Design review of a minibinder against a DUF4145 domain-containing protein

The site on this DUF4145 domain-containing protein posed a problem of mixed chemistry. Nonpolar and aromatic residues such as I204, I207, Y210, F211 and L233 lay among the charges of K198, K203, R219, D228 and R244. A binder had to cover greasy surface without stranding those charges away from water or a partner.

Target sequence: MARVVPTQIIDLIDQTRTIFKSQPPHVSHQSVAGLTAIVHLIDNLPSEFLTISGTDYSDLVCGVEAIRNSVAFWQRRGNLQVTISDIRDKNVLQILRDALEKCPDQIPSPMTTELAFIEDADLRNSIRLDISAATNALHNGEWKAATVLAGSASEALLLWAIEKSPDLSTLEERPKGSPERWDFSGYITVATSLKLIKDNTKKITEIAKYFRNLIHPGRAQRLSEVCDRATALTALAAVESIARDLASALPHTAHAA

Starting binder sequence: NQEIIEKMLKILDEEIDKRMKKLKEAEDSDDDDDEEYDKALKTLKELAEAYALLAYFYNREEQ

This is the structural model for those sequences.
């Protein structure tokens, strides 16, 4: 099932309002599709995005119902335009827009690995969002997206761990430049040398990297045909193995923070 | 037990390395059999899933 976020619904509201120019919101042949889509998208917005409460929440509910009832009434009357009643002297689309502006566009699934060893909350949440998106992609059969998103989460975890390691400066053989400029192979090699990940985690991650980067223009191989459930599962297993190994290593690295 | 899982992981590691080498060599050649390539890639995927599962159980026993 396709999902949208509050900002995308706000964009649809803004697009739909252009139909009315300076007139109040109303149901007509021109507006009914936009109004119906707005209601449908709000109805199907996962409850985790609706972080508002009290008057903001009741106004959202009342606004949705006002549109729904007006569309139903318009349908019974055919081509006769139906004005949608204001709520608290505000037009209904402004009420919905104001409520949705207070909702977040991104939340990780509660089932996503916590990554508590990362003290930077913004970074922690960013990586957790990638893992959550990869898991959702896997469940939706979006194998390439799951494989790529999990690989990105793995890279972010390894980069963070390398940058936090007090022992990085002691390595004699490492890629040139600052860690954020290295490739995925460099992250895997250095993280293993620093004992941040175990050898079997190294192996899983190398395979996941191979699957993500598998492109050969001279073959009947396409990224969509290479990526399947197996590549997605392998990439997600790599993320979980990295997170587990880093959590075990954390007292050594986190203490320095 | 942990020793049996470790031996199986080593066997899978070797098989994975062989298949990845074969696939990388085939990627550098214009004359490779596409059917043989597809079979090797499918085998690598099966080995990867088995490896990930066994590594999960191996690491759980350590923690």
């Amino acid at each position: 099932m396709a999902r949208v976020v509050p900002t995308q619904i706000i964009d649809l509201i803004d697009q739909t309002r252009t139909i009315f120019k300076s007139q109040p919101p109303h149901v007509s042949h021109q507006s009914v599709a936009g109004l119906t889509a707005i209601v449908h998208l709000i109805d199907n917005l996962p409850s985790e995005f609706l972080t508002i409460s009290g008057t903001d929440y009741s106004d959202l509910v009342c606004g949705v119902e006002a549109i729904r009832n007006s569309v139903a009434f318009w349908q019974r009357r055919g081509n006769l335009q139906v004005t949608i009643s204001d709520i608290r002297d505000k037009n209904v689309l402004q009420i919905l827009r104001d409520a949705l502006e207070k909702c977040p566009d991104q939340i990780p699934s509660p089932m996503t690995t916590e990554l508590a060893f990362i003290e930077d909350a913004d970074l922690r949440n960013s990586i957790r969002l990638d893992i959550s998106a990869a898991t959702n992609a896997l469940h939706n059969g979006e194998w390439k997206a799951a494989t790529v998103l999990a690989g990105s989460a793995s890279e972010a975890l390894l980069l963070w761990a390398i940058e936090k390691s007090p022992d990085l400066s002691t390595l004699e053989e490492r890629p040139k430049g600052s860690p954020e400029r290295w490739d995925f192979s460099g992250y895997i090699t250095v993280a293993t040398s620093l004992k941040l990940i175990k050898d079997n985690t190294k192996k899983i991650t190398e395979i996941a990297k191979y699957f993500r980067n598998l492109i050969h223009p001279g073959r009947a191989q396409r990224l969509s045909e290479v990526c399947d459930r197996a590549t997605a599962l392998t990439a997600l297993a790599a993320v979980e193995s990295i997170a587990r190994d880093l959590a075990s290593a954390l007292p050594h690295t986190a203490h320095a923070a | 037990n942990q020793e049996i899982i470790e031996k199986m992981l080593k066997i899978l590691d070797e098989e994975i390395d062989k298949r990845m080498k074969k696939l990388k060599e085939a990627e550098d050649s214009d004359d490779d059999d596409d059917e043989e390539y597809d079979k090797a890639l499918k085998t690598l995927k099966e080995l990867a899933e088995a490896y990930a599962l066994l590594a999960y159980f191996y690491n759980r026993e350590e923690q």

Every structure and outcome here was computed, by comparing predicted interfaces, and none was measured. In the 63-residue starting binder, helix 1 ran past the target's K203, I207 and Y210, while helix 2 covered its I204, F211 and D228. Each variant was made from the best design up to that point, called the template, and every replacement was in the binder.

1. For the I16A variant, predicted affinity declined. In helix 1 of the template, I16 had rested against the target's I207, and with alanine there the binder could not be placed reliably. The methyl group probably covered too little of this nonpolar patch. I16 was kept.

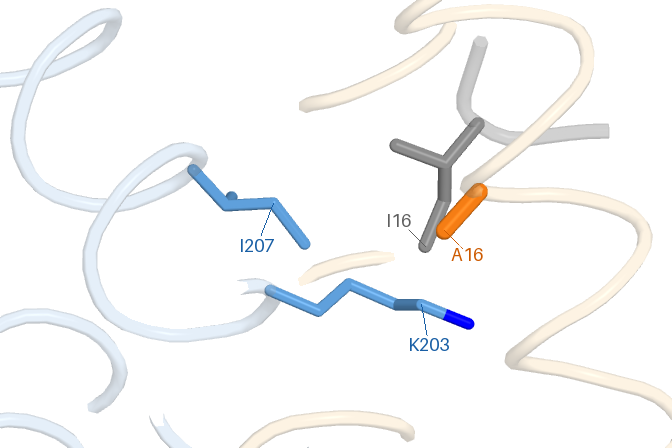
I16A beside target K203 and I207, with the old side chain in gray, the new one in orange and target residues in blue. These views use one predicted model apiece and draw its polar contacts as dashes; some don't hold up in repeat predictions, and the text doesn't count them.

2. The binder received E49L+Y51F, and predicted binding improved. In helix 2, E49 had touched the target's A230, whereas leucine also reached L233, plausibly a better match for that nonpolar surface than a carboxylate. F51 kept the tyrosine's contacts with target N200, K203 and I204, although the binder's N59 lost its hydrogen bond to N200. Neither replacement was tested alone, and both entered the template.

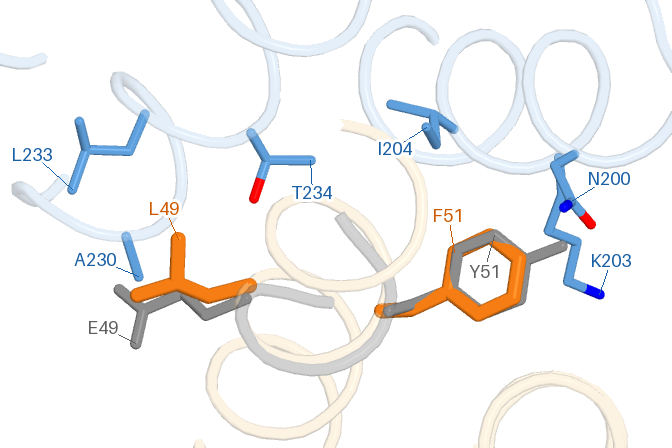
E49L+Y51F with target N200, K203, I204, A230, L233 and T234.

3. Against the template, D32F was predicted to be about equivalent. This loop position made no lasting contact with the target as either aspartate or phenylalanine, which probably explained why so large a chemical change mattered so little. It was not adopted.

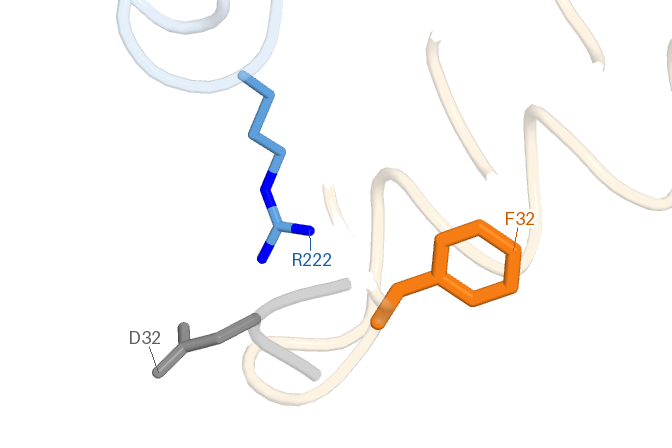
D32F and target R222, with the old binder laid onto the new pose.

4. The predicted consequence of L9N+M20I+N59Y for complex formation was a large loss. In helix 1, L9 had grazed the target's N200 and M20 had lain against its Y210, while N59 in helix 2 had no regular partner. The variant gave no dependable pose, so contacts could not identify the cause. A polar asparagine at position 9 may have weakened the helix or its packing. The template stood.

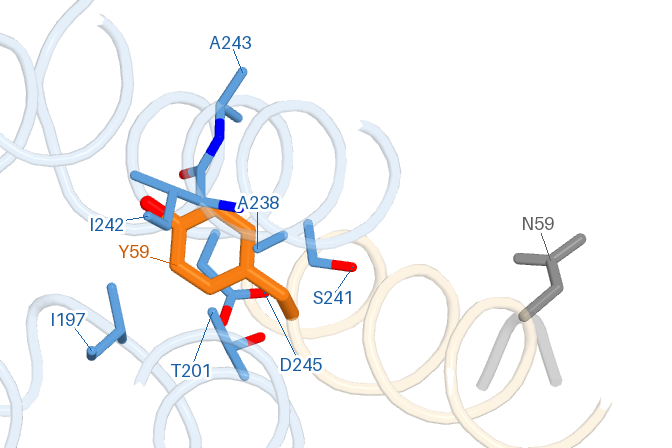
N59Y near target I197, T201, S241 and D245, with the variant laid onto the earlier design's pose.

5. The L41M variant's modelled grip was about as tight as before. L41 in helix 2 had touched the target's V226, and the longer, more flexible methionine also reached Y210 and L214. The wider contact brought no evident benefit, and leucine stayed.

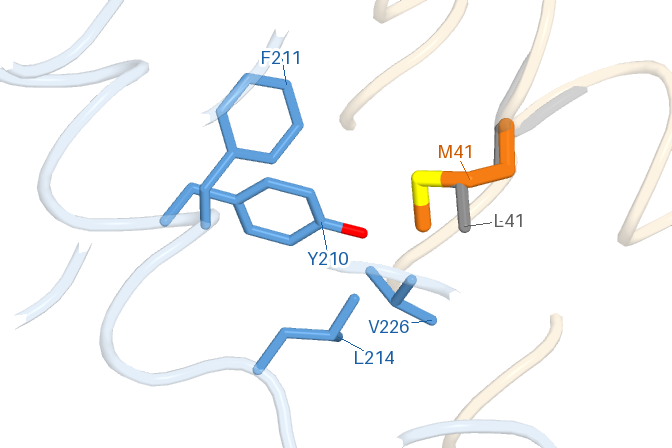
L41M among target Y210, F211, L214 and V226, with the old binder laid onto the new pose.

6. I16W amounted to a downgrade in predicted binding. Tryptophan kept the contacts with target K203 and I207 and extended to Y210 and F211, and helix 1 picked up the target's H29, V32 and H40. However, the binder's L44 lost both Y210 and F211, and its E27 lost a hydrogen bond to Y210. The indole may have displaced useful neighbours. With alanine also faring worse, position 16 appeared to suit an intermediate size, and isoleucine remained.

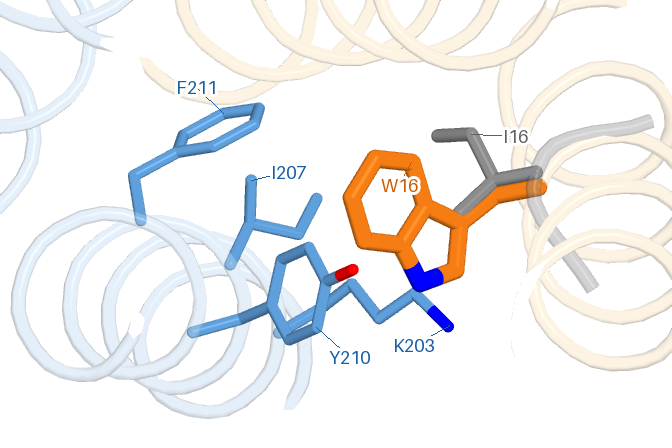
I16W with target K203, I207, Y210 and F211, the old binder overlaid on the new pose.

7. For the M20I+D34K variant, predicted affinity held roughly steady. I20 lay against the target's Y210 as methionine had. Reversing the charge at position 34 in helix 2 traded a salt bridge with target R219 for a hydrogen bond to S224. The binder's E27 paired with R219 instead, perhaps compensating. The variant was set aside.

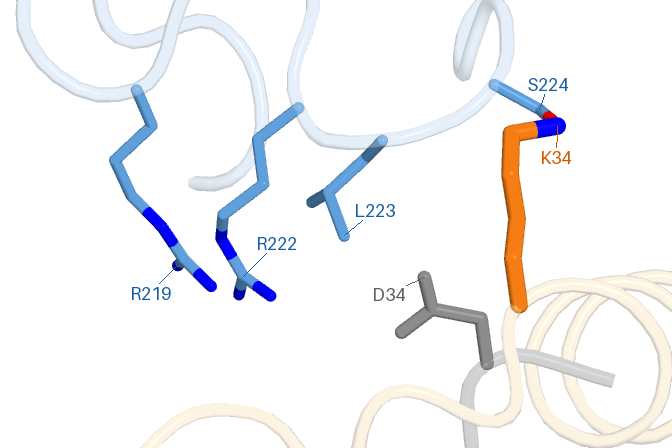
D34K with target R219, R222, L223 and S224.

8. N59Y was introduced alone, and the computed outcome was an improvement. Asparagine had made no persistent contact, tyrosine only brushed the target's N200, and the binder's E62 lost its salt bridge with target K198. These contacts did not explain the gain. Y59 joined the template, and this result, with variant 7, left L9N the likeliest source of trouble in variant 4.

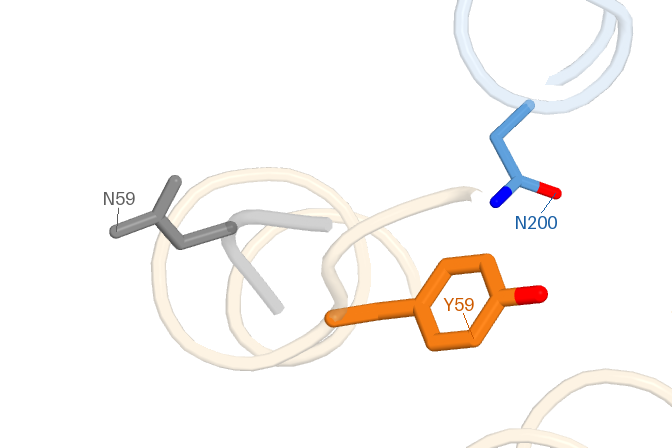
N59Y and target N200, with the old binder laid onto the new pose.

9. Compared with the template, K45N+L49F+A55P was predicted to bind far more weakly. K45 had lain against the target's F211 and T231, formed a salt bridge with D228 and donated a hydrogen bond to the V226 backbone. L49 and A55 had met target L233 and N200, respectively. No trustworthy pose emerged. Asparagine lacks lysine's reach and charge, and proline could have distorted helix 2, but the effects were not separable. All were discarded.

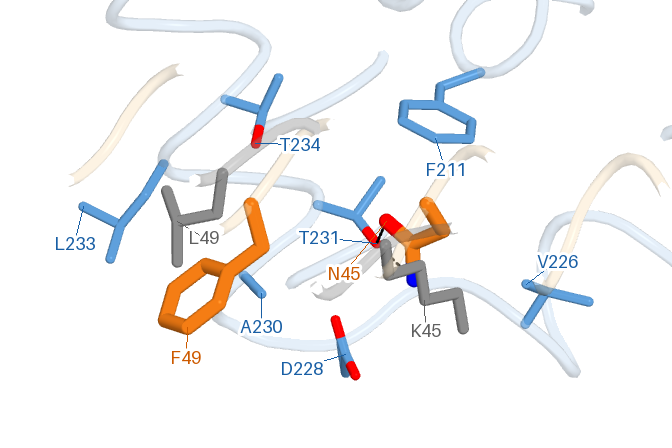
K45N+L49F with target F211, V226, D228, A230, T231, L233 and T234.

10. For complex formation, E27P+L49F+E61S meant a predicted loss. Proline in helix 1 gave up E27's hydrogen bond to target Y210, and a backbone hydrogen bond to R219 appeared. F49 lost leucine's contact with target L233, and S61 lost glutamate's contact with target K198. The binder's A52 and Y56 also shed packing contacts. Any of these losses could have outweighed the contacts gained elsewhere, and the template was unchanged.

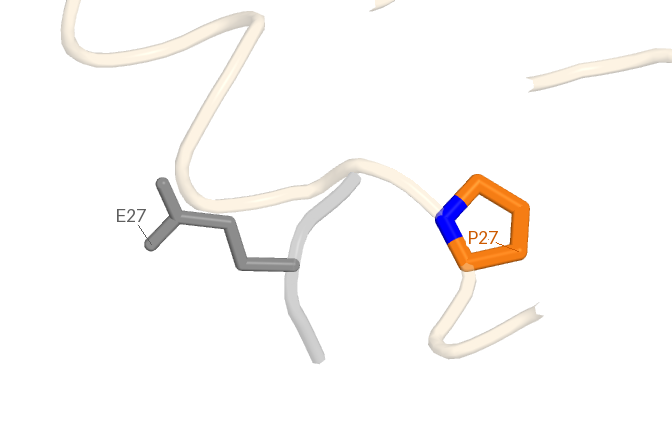
E27P with the old binder laid onto the new pose and no target residue near enough to draw.

11. The D13E+D17W variant's predicted grip was far looser than before. Both aspartates in helix 1 had formed salt bridges with the target's K203. E13 preserved its bridge, but W17 found no stable partner, and the hydrogen bond from binder E27 to target Y210 disappeared. Removing an acid beside K203 seemed the likelier cause, although it was not isolated. Both aspartates stayed.

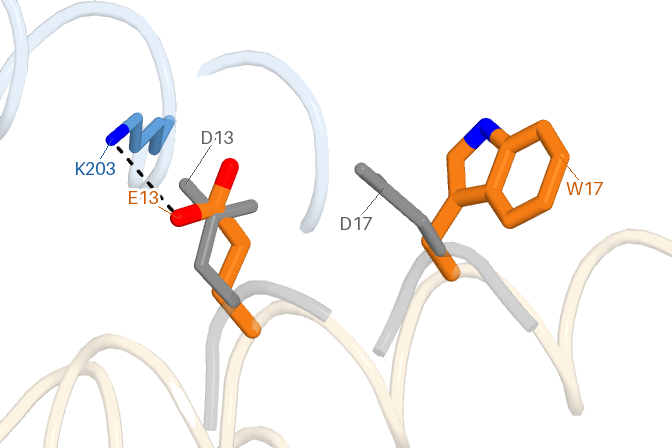
D13E+D17W beside target K203.

12. D13E+F51Y+E61D was a large downgrade to modelled binding. This time E13 lost the target's K203, Y51 kept K203 and I204 but not N200, and D61 no longer reached K198. The pose shifted, bringing the binder's I4 against target Q75 and its M8 against target V32 and A33. Individually conservative replacements had apparently combined to unsettle the fit, and none was retained.

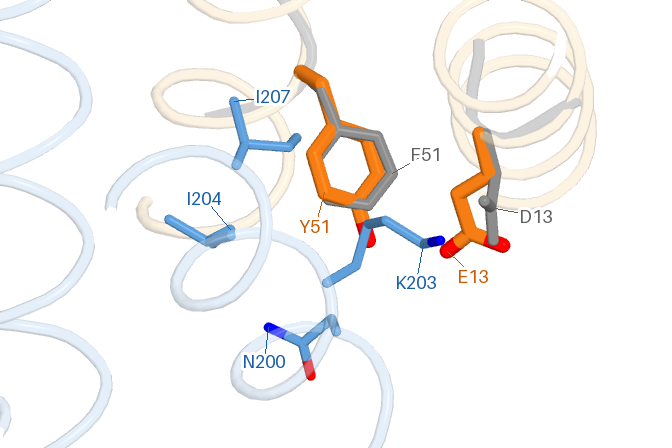
D13E+F51Y with target N200, K203, I204 and I207, the old binder overlaid on the new pose.

13. For the F51G+Y59N variant, predicted affinity fell sharply. F51 had covered the target's N200, K203 and I204, while Y59 had only skimmed N200. The variant could not be positioned with confidence. Earlier templates had tolerated N59, so glycine, which removes the ring and favors helices poorly, probably did more of the damage. The template kept both aromatics.

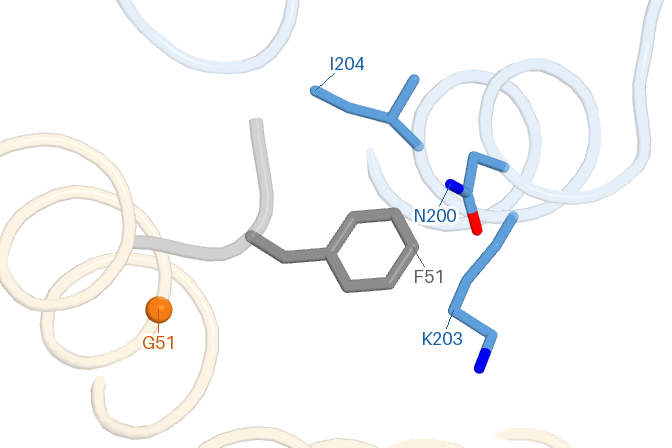
F51G with target N200, K203 and I204.

14. The binder was given N1S+M20I+K45R, and predicted binding improved. Position 1 still had no settled target contact, and I20 maintained the packing against target Y210. R45 preserved the D228 salt bridge, the V226 backbone hydrogen bond and the packing against F211 and T231. Its broad guanidinium group may have suited those polar target partners, but no new contact accounted for the gain. All three replacements were carried forward.

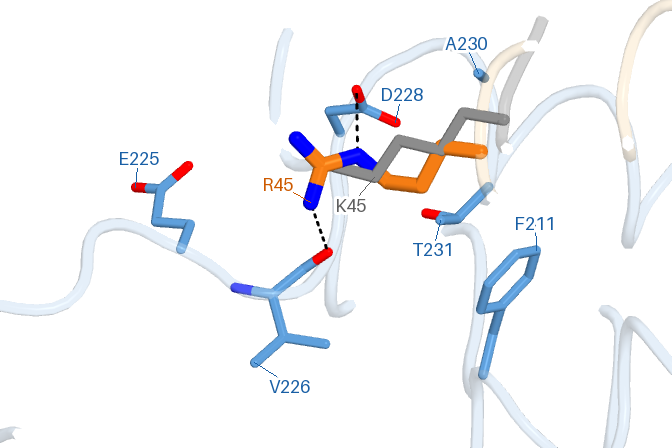
K45R with target F211, E225, V226, D228, A230 and T231.

15. Against the template, A52V was predicted to be stronger. Alanine in helix 2 had touched the target's I204 and T234, and valine kept both while reaching A237, probably filling spare nonpolar space. Nearby, the binder's Y59 met target R244 and its Y56 left target E240 and S241. V52 entered the template.

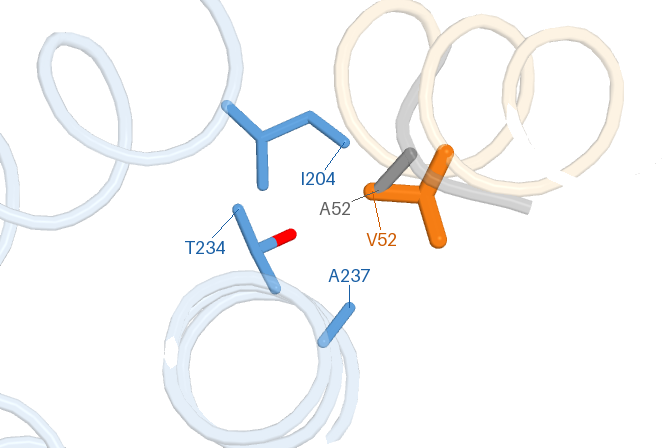
A52V with target I204, T234 and A237.

16. The computed consequence of L23Y for complex formation was a large loss. L23 in helix 1 had leaned on the target's Y210, and with tyrosine no reliable arrangement was found. The larger, rigid ring may not have fitted there. Leucine was retained.

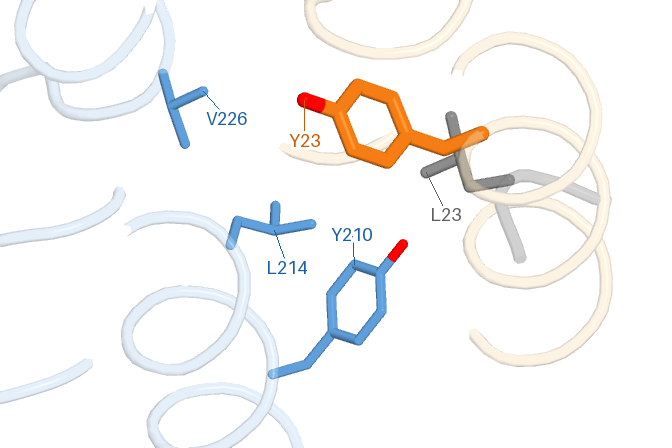
L23Y with target Y210, L214 and V226.

The best design was variant 15, which carried N1S+M20I+K45R+E49L+Y51F+A52V+N59Y. It had a confidently modelled interface and was predicted to bind far better than the starting binder.

Final binder sequence: SQEIIEKMLKILDEEIDKRIKKLKEAEDSDDDDDEEYDKALKTLRELALAFVLLAYFYYREEQ

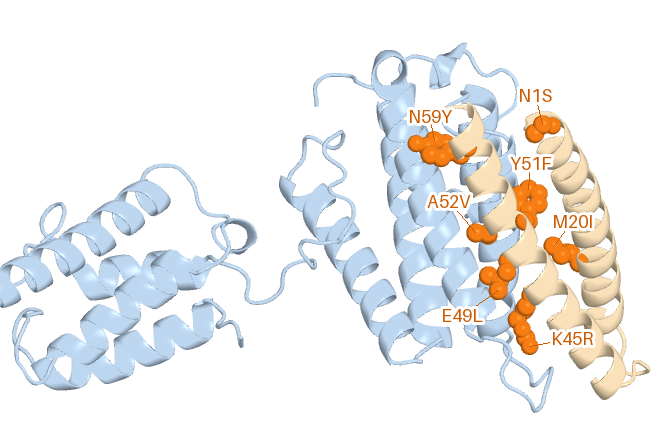
The whole final complex, with the target in pale blue, the binder in pale orange and side chains that differ from the start as orange spheres.

On helix 1, the predictions favored aspartates at 13 and 17 facing the target's K203, and a medium-sized aliphatic residue at 16 against its I207. The target's Y210 was held by isoleucine or methionine at 20, leucine at 23, lysine at 24 and a hydrogen bond from E27. On helix 2, they favored a long cation at 45 for target D228 and the V226 backbone, set in a nonpolar face. That face placed L44 and A48 on target F211, L49 on A230 and L233, F51 on I204 and V52 toward A237, with tyrosine at 59 near the edge. Only V52 and Y59 had their benefit shown in isolation.

The predictions disfavored alanine or tryptophan at 16 and tyrosine at 23. On the less direct evidence of combined replacements, they also argued against proline or glycine within the helices, asparagine at 9, phenylalanine at 49, and disturbing the charged partners of the target's K203 and D228.